# Editing a nanobody against an HPt domain-containing protein

Our target was an HPt domain-containing protein from Cyclobacteriaceae.

Target sequence: MFKYLDREKIFHFFEEEEMVSEMLGLILATNIRELKNLKSIYDSGDYERLRKTCHKSKPTMLYLGSTYLRDELEQVERNIPEKFEDLYPPFLDKIAELEAEIGDFLREISNE

Starting nanobody, numbered sequentially along the chain: DVQLVESGGGLVQPGGSLRLSCAASGRTFSDSAMGWFRQAPGKAREFVVAINWGGSTKDAVSLEGRFTISRDNAKNTVYLQINSLRPEDTAVYYCASTLFSVGVRGFSPELFAYWGQGTLVTVSS

Co-folded model of the target and the binder:
Amino acid sequence: MFKYLDREKIFHFFEEEEMVSEMLGLILATNIRELKNLKSIYDSGDYERLRKTCHKSKPTMLYLGSTYLRDELEQVERNIPEKFEDLYPPFLDKIAELEAEIGDFLREISNE
Amino acid sequence: DVQLVESGGGLVQPGGSLRLSCAASGRTFSDSAMGWFRQAPGKAREFVVAINWGGSTKDAVSLEGRFTISRDNAKNTVYLQINSLRPEDTAVYYCASTLFSVGVRGFSPELFAYWGQGTLVTVSS
């Protein structure tokens, strides 16, 4: 049982098992990598880029079935720059958990 | 990243027609679903019509088929043809794109990653 992922939602949005595997790989290589790098963008002072990076990843949380993570990311986004340093570290921990779940799910569908 | 730029809005008379364009740049347009949304003054943004990368379309039933989406992959452009314009069609029209190749169903604004700035259509006599 996954804490964040929802198998039915993932197949609803990506439809076929082959597509699901490809898209989850893309999500790891793009959205997850970018979300793990938000602190770097914050430290550069480019808050508009930071907001856009958060914003574009919110639909991906919904494709994965996690309204919870979508809402958490929205809270991070809405509080740039003033509360980013307070909100981001616990969000990053949850992203690491999500990353592990995506990896587990990919292993499940490749073993079937 | 994808950038979307709408054009073709303006003032038109009731019963007229208008064609809106949305030029996409960045990541390949053909891999994404594209859609049109609109927002009338004081109202929520609502779904109008969408097209996936394979060419399947879905439109809002309440619009009675007056709104047609098409895409030109060679130009990275989607079009919205609006026919039989009515005063209630007055709105800012937004082009939107998903980040990934997803099926054309269950379209709400929160499922779209990229948005244009909007183009105003005013229908008035």
């Amino acid at each position: 049982m996954f804490k964040y992922l929802d198998r039915e939602k993932i197949f609803h949005f990506f439809e076929e098992e082959e597509m699901v595997s490809e898209m989850l790989g893309l999500i790891l290589a793009t959205n997850i990598r970018e979300l793990k790098n938000l602190k770097s963008i914050y430290d550069s002072g480019d808050y508009e880029r930071l907001r856009k990076t958060c914003h574009k990843s919110k639909p991906t949380m919904l494709y994965l079935g996690s309204t919870y993570l979508r809402d958490e990311l929205e809270q991070v986004e809405r509080n740039i720059p003033e509360k980013f340093e307070d909100l981001y570290p616990p969000f990053l921990d949850k992203i690491a958990e999500l990353e592990a779940e995506i990896g587990d799910f990919l292993r499940e569908i490749s073993n079937e | 990243d994808v950038q979307l730029v709408e054009s073709g809005g303006g003032l038109v008379q009731p019963g007229g027609s208008l064609r809106l364009s949305c030029a996409a740049s960045g990541r390949t347009f053909s891999d994404s679903a594209m859609g049109w949304f609109r927002q009338a003054p004081g109202k929520a943004r609502e779904f109008v019509v969408a097209i996936n990368w394979g060419g399947s379309t879905k439109d809002a039933v309440s619009l009675e088929g007056r709104f047609t989406i098409s895409r030109d992959n060679a130009k990275n452009t989607v079009y919205l043809q609006i026919n039989s314009l009515r005063p209630e069609d007055t709105a800012v029209y937004y082009c939107a794109s998903t980040l990934f190749s997803v099926g054309v169903r269950g379209f709400s604004p929160e499922l779209f990653a990229y948005w244009g700035q909007g183009t105003l259509v005013t229908v008035s006599s």

Every structure and binding outcome here was computed, not measured.

## S101Y

The S101Y variant was predicted to lose affinity relative to the starting design. In the binder's CDR3, Ser101 had only grazed the target's Phe14 and Met23. With tyrosine there, the complex could not be modelled reliably, perhaps because the ring needed too much room. We kept serine.

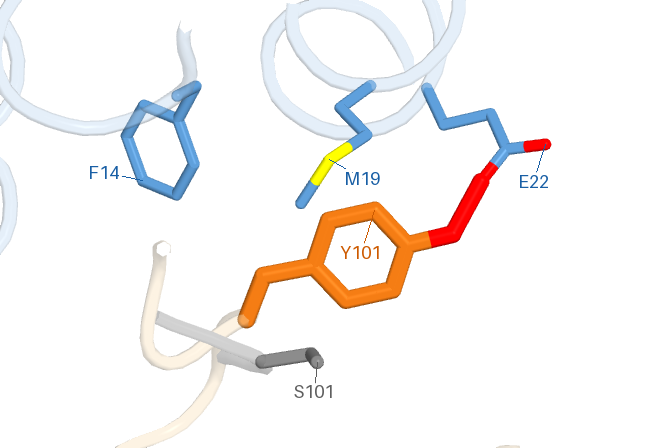
S101Y near the target's Phe14, Met19 and Glu22, with the old side chain gray, the new one orange and target residues blue. Dashes in these pictures mark polar contacts in a single prediction; the discussion ignores those that don't recur across predictions.

## T98A+L111Q

This step raised a flag for a possible loss of predicted affinity, and we dropped it. In CDR3, Thr98 had brushed the target's Tyr63, while Leu111 had nestled against Phe13, Leu62 and Tyr63. No trustworthy pose emerged. Polar glutamine seemed ill suited to that greasy patch, though either edit could have been responsible.

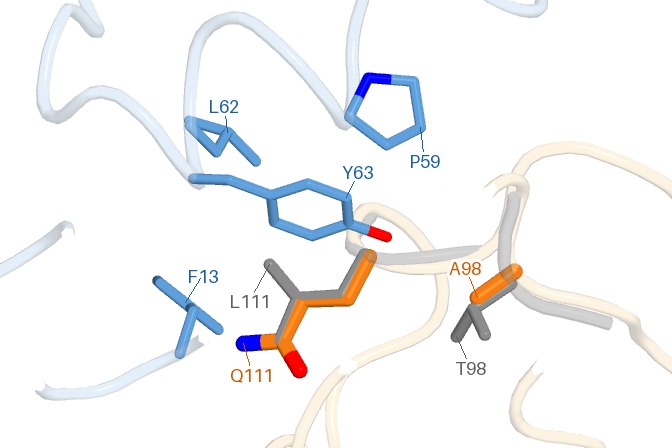
T98A+L111Q with the target's Phe13, Pro59, Leu62 and Tyr63.

## G54D

Following G54D, predicted binding was reduced, so glycine stayed. Gly54, in CDR2, had made no lasting contact with the target, and the variant's placement was uncertain. The contacts offered no explanation.

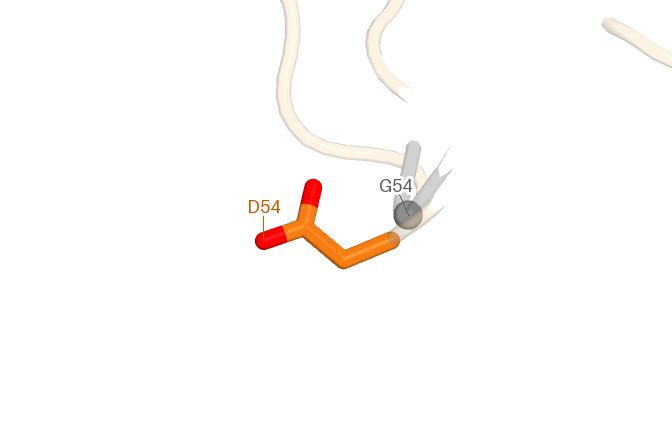
G54D, with no target residue close enough to be drawn.

## L99F+F112W

Owing to L99F+F112W, the modelled complex weakened, and we kept neither edit. Both CDR3 residues had made glancing contacts, Leu99 with the target's Asn31, Lys56 and Thr60, and Phe112 with Pro59. Larger rings may have crowded the interface, but without a dependable structure we could not tell.

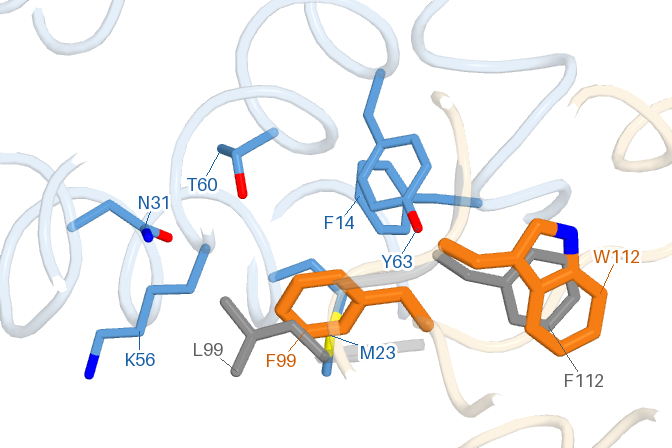
L99F+F112W laid onto the earlier design's pose, near the target's Asn31, Lys56, Thr60 and Tyr63.

## Y114I

Next came Y114I, which lowered predicted affinity and was set aside. Tyr114, in CDR3, had rested against the target's Lys56, and the isoleucine variant found no convincing pose. An aromatic face can cradle a lysine's chain and charge, which a branched aliphatic group presumably did less well.

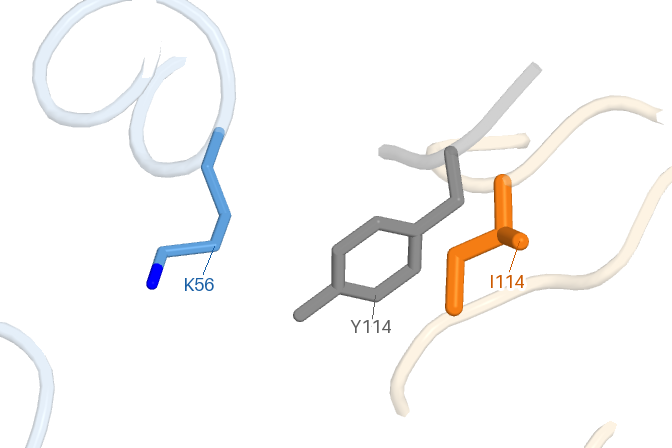
Y114I beside the target's Lys56.

## A113Y

With A113Y applied, binding was expected to fall. Ala113 of CDR3 had also leaned on the target's Lys56, and tyrosine left the binder's position unresolved. A spot that suited a methyl group may have been too tight for a ring. The starting sequence remained our working design.

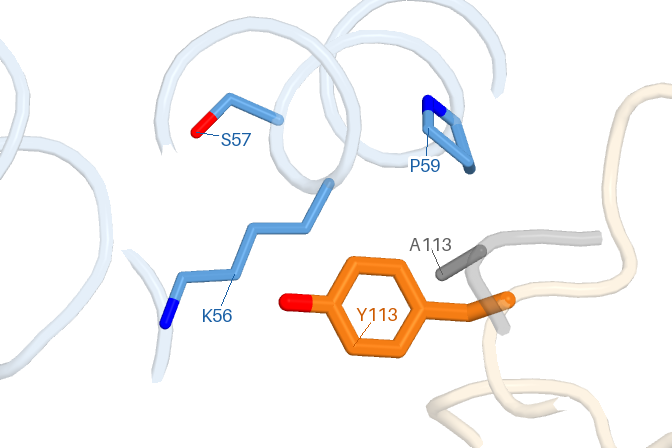
A113Y near the target's Lys56, Ser57 and Pro59.

## G54R

The G54R variant was predicted to gain a great deal of affinity. Where glycine had offered no steady contact, arginine reached from CDR2 to form a salt bridge with the target's Glu16. The binder's Trp53 also settled against Met19 and its Phe100 against Asn31, although its Asp1 lost a salt bridge to Lys56.

Recall that aspartate here had fared worse. Together, the two steps suggested that the target's acidic Glu15 and Glu16 welcomed positive charge and repelled negative charge. G54R entered the working design.

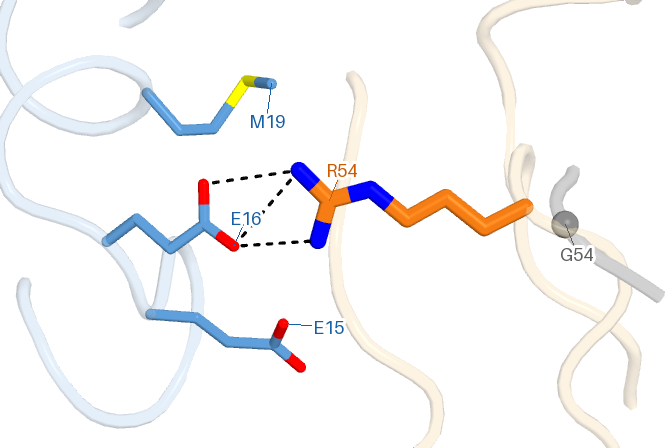
G54R with the target's Glu15, Glu16 and Met19.

## E110H

The flag on E110H was for a large predicted loss of affinity. Glu110, in CDR3, had lain against the target's Leu62 and formed a salt bridge with Arg70. Histidine merely skimmed those residues and Pro59. Losing both the charge pair and the close fit probably explained the drop, and we kept glutamate.

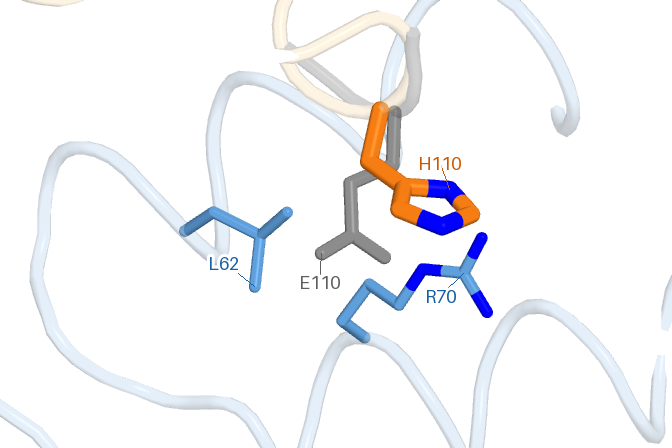
E110H with the target's Leu62 and Arg70.

## L111S

Following L111S, computed binding was reduced. Serine preserved this CDR3 position's backbone hydrogen bond to the target's Tyr63, but gave up leucine's packing with Phe13, Leu62 and Tyr63. The binder's Asp1 regained its bridge to Lys56, without making up the difference. The hydrophobic side chain itself seemed to matter, so leucine stayed.

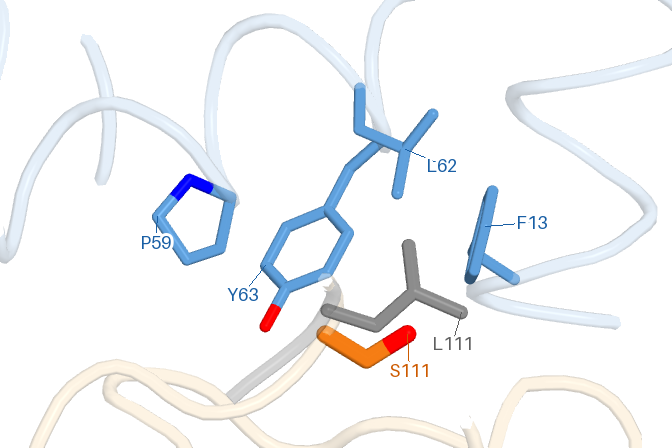
L111S with the target's Phe13, Pro59, Leu62 and Tyr63.

## V102A+R105L

Owing to V102A+R105L, the predicted complex weakened sharply, and we discarded both CDR3 edits. Val102 had fitted against the target's Phe13, Phe14 and Tyr63, whereas alanine reached only Phe14. Arg105 had lain along His12 and Glu15, forming a salt bridge with the latter, whereas leucine held nothing steadily. Other contacts shifted too, and we could not apportion the damage.

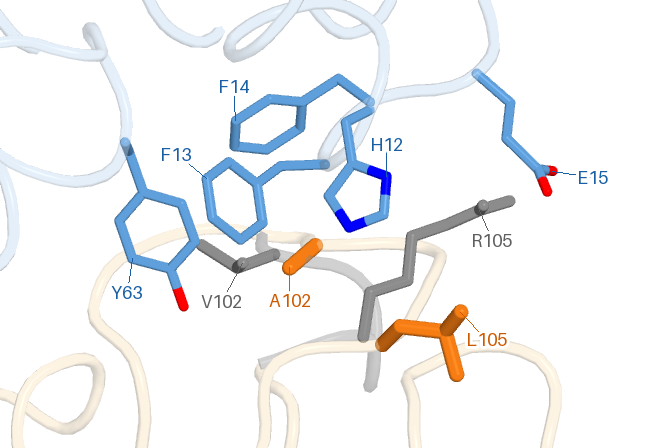
V102A+R105L with the target's His12, Phe13, Phe14, Glu15 and Tyr63.

## F100N

Now consider F100N. Relative to the working design, predicted affinity was greatly lowered. Phe100 of CDR3 had sat among the target's Met23, Leu26, Ile27, Asn31 and Thr60, a largely nonpolar helical surface. Asparagine yielded no credible complex, presumably being too small and polar to fill that space. We kept phenylalanine.

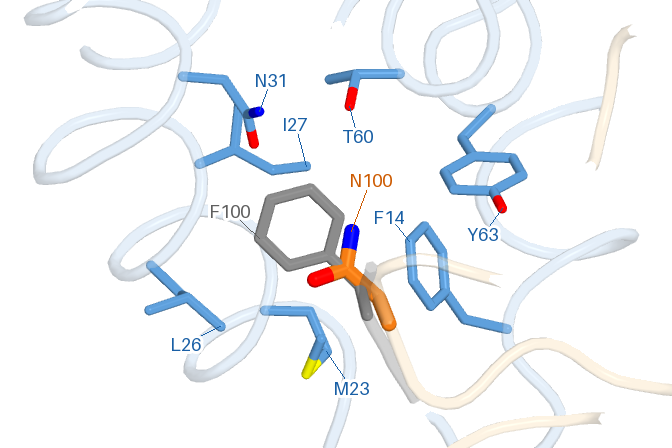
F100N among the target's Met23, Leu26, Ile27, Asn31 and Thr60.

## F100I+R105G

With F100I+R105G applied, binding was expected to be much weaker, and we moved on without it. The pair removed the ring from that same surface and the arginine from the target's His12 and Glu15, leaving the pose in doubt. Isoleucine is at least hydrophobic, but this step could not tell us whether it would have sufficed alone.

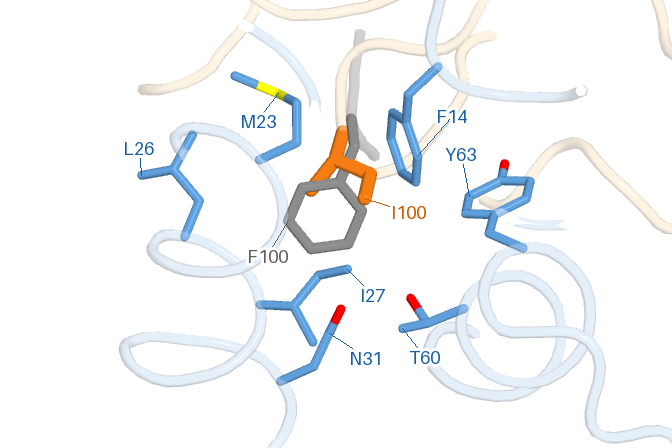
F100I among the target's Met23, Leu26, Ile27, Asn31 and Thr60.

## V102G

The V102G variant was predicted to lose much of its affinity, so valine stayed. Glycine took away the side chain that had met the target's Phe13, Phe14 and Tyr63, and no reliable arrangement was found. It probably left a gap among those rings, and may also have loosened CDR3.

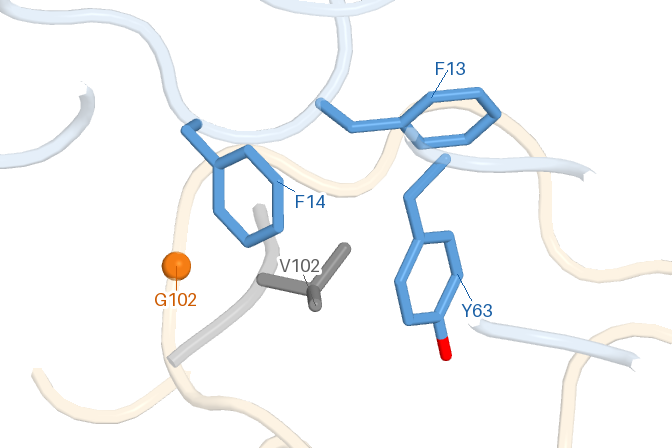
V102G laid onto the earlier design's pose, with the target's Phe13, Phe14 and Tyr63.

## Y114T

Y114T drew a flag for a steep fall in predicted affinity and was dropped. Unlike tyrosine, threonine made no steady contact with the target's Lys56. The binder's Ala113 lost Lys56 too, Arg54 lost its bridge to Glu16, and Phe100 traded Asn31 for Phe14. Alongside the isoleucine result, this suggested that the ring helped seat the whole binder.

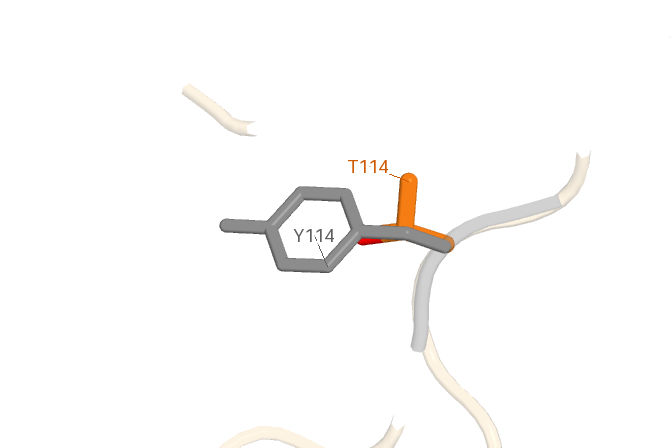
Y114T, with the old binder laid onto the new pose and no target residue close enough to be drawn.

## G103L

Following G103L, modelled binding was strongly reduced. Gly103, in CDR3, had shared a backbone-to-backbone hydrogen bond with the target's Phe13, which leucine exchanged for packing against Tyr63. The binder's Val102 and Val104 gained contacts, but Trp53 left Met19 and Phe100 left Asn31 and Thr60. The added side chain seemed to have pushed the loop out of place, so we kept glycine.

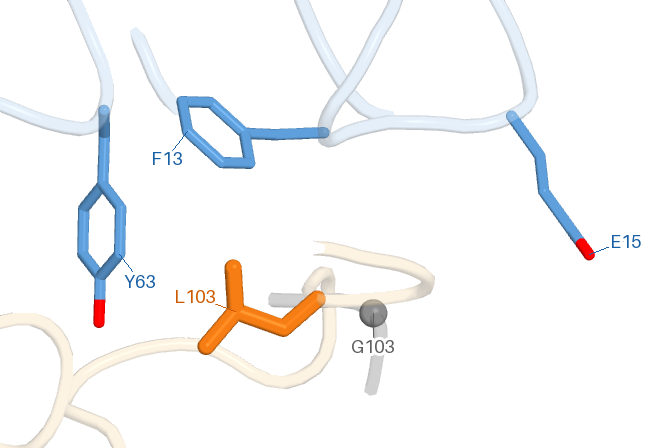
G103L with the target's Phe13, Glu15 and Tyr63.

## L99E

Owing to L99E, the predicted complex strengthened. In the working design, Leu99 of CDR3 had only brushed the target's Asn31, whereas glutamate formed a salt bridge with Lys56. A loosely used hydrophobic residue had given way to a complementary charge, the likely source of the gain. We carried L99E forward with G54R.

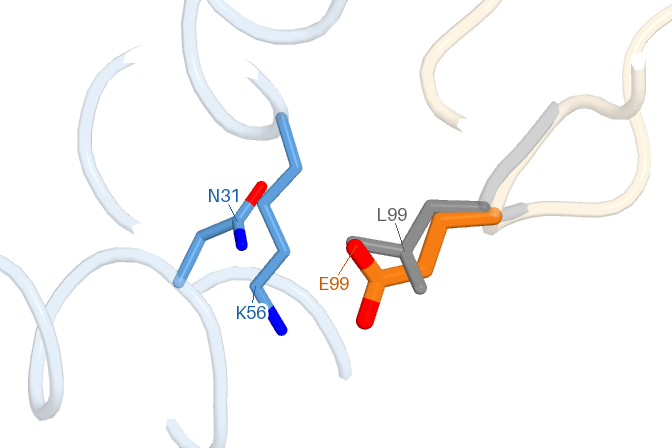
L99E with the target's Asn31 and Lys56.

## G106V+F112Y

Consider next G106V+F112Y, which raised predicted affinity over the working design. Within CDR3, Val106 lightly touched the target's Phe13 where glycine had made no steady contact, and Tyr112 grazed Pro59 just as phenylalanine had. The binder's Ser101 gained packing with Met19, and Arg105 gained a hydrogen bond to His12 while losing its packing with Glu15. A subtle reshaping of the loop was plausible, but neither edit could be credited alone. We kept both.

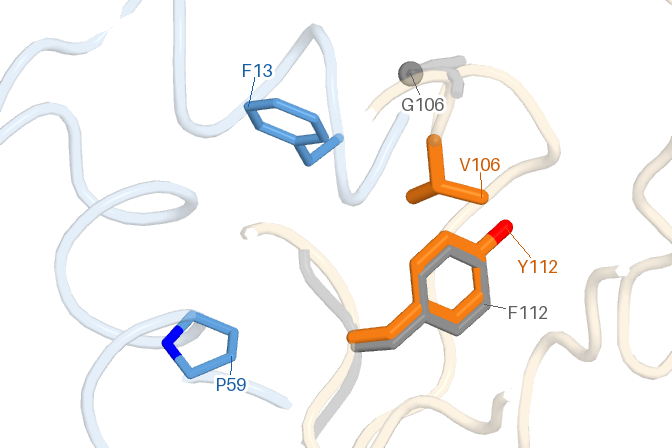
G106V+F112Y with the target's Phe13 and Pro59.

## W53M

With W53M applied, predicted binding was about the same. Trp53, in CDR2, had rested on the target's Met19, while methionine made only faint contact with it. That packing apparently contributed little, and the working design retained tryptophan.

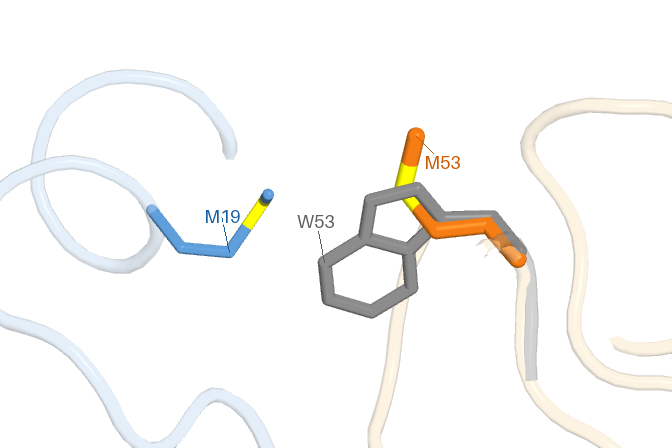
W53M beside the target's Met19.

## R105M

The R105M variant was predicted to lose affinity. Arg105 of CDR3 had lain against the target's His12 and hydrogen-bonded to it, including to its backbone. Methionine, long but lacking side-chain donors, made no lasting contact. The binder's Ser101 also lost Met19 and Val102 lost Phe14, and new salt bridges from Asp1 to Lys56 and Arg54 to Glu15 did not compensate. We kept arginine.

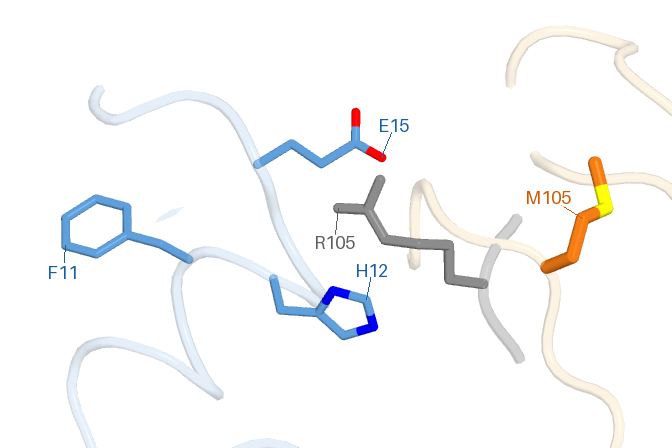
R105M with the target's Phe11, His12 and Glu15.

## The resulting design

The best design overall carried G54R+L99E+G106V+F112Y. It was predicted to bind far better than the start, with a confidently modelled interface.

Final sequence: DVQLVESGGGLVQPGGSLRLSCAASGRTFSDSAMGWFRQAPGKAREFVVAINWRGSTKDAVSLEGRFTISRDNAKNTVYLQINSLRPEDTAVYYCASTEFSVGVRVFSPELYAYWGQGTLVTVSS

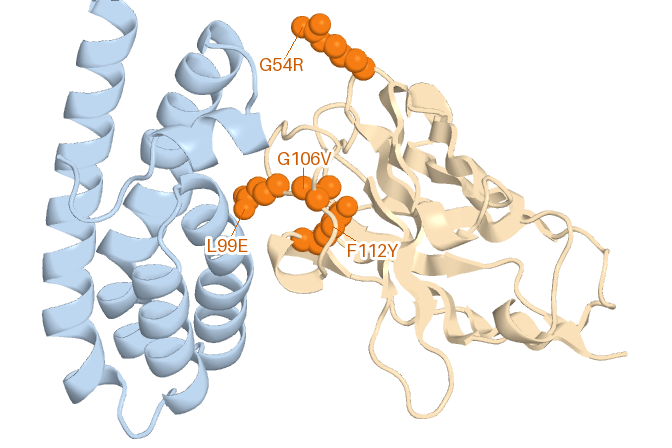
The whole final complex, with the target pale blue, the binder pale orange and side chains that differ from the start as orange spheres.

## What this target wants from a binder

The predictions favored a hydrophobic core supplied by CDR3: the binder's Phe100 against the target's Met23, Leu26 and Ile27, Val102 against Phe14 and Tyr63, and Leu111 against Phe13, Leu62 and Tyr63. Glycine at binder position 103 went with a backbone hydrogen bond to Phe13.

Around that core, they favored matched polar partners: the binder's Glu99 for the target's Lys56 and Asn31, Arg105 for His12, Glu110 near Leu62 and Arg70, and Arg54 toward Glu15 and Glu16. The salt bridges from Arg54 and Glu110 were not evident in the final model, so those exact pairings were less certain. Tyrosine was preferred at binder position 114, Val106 and Tyr112 helped as a pair, and position 53 tolerated methionine.

What they disfavored in the binder was shrinking the core side chains or making them polar, adding bulk at 101, 103 or 113, placing an acid at 54, and giving up the charged side chains at 105 or 110 or the ring at 114.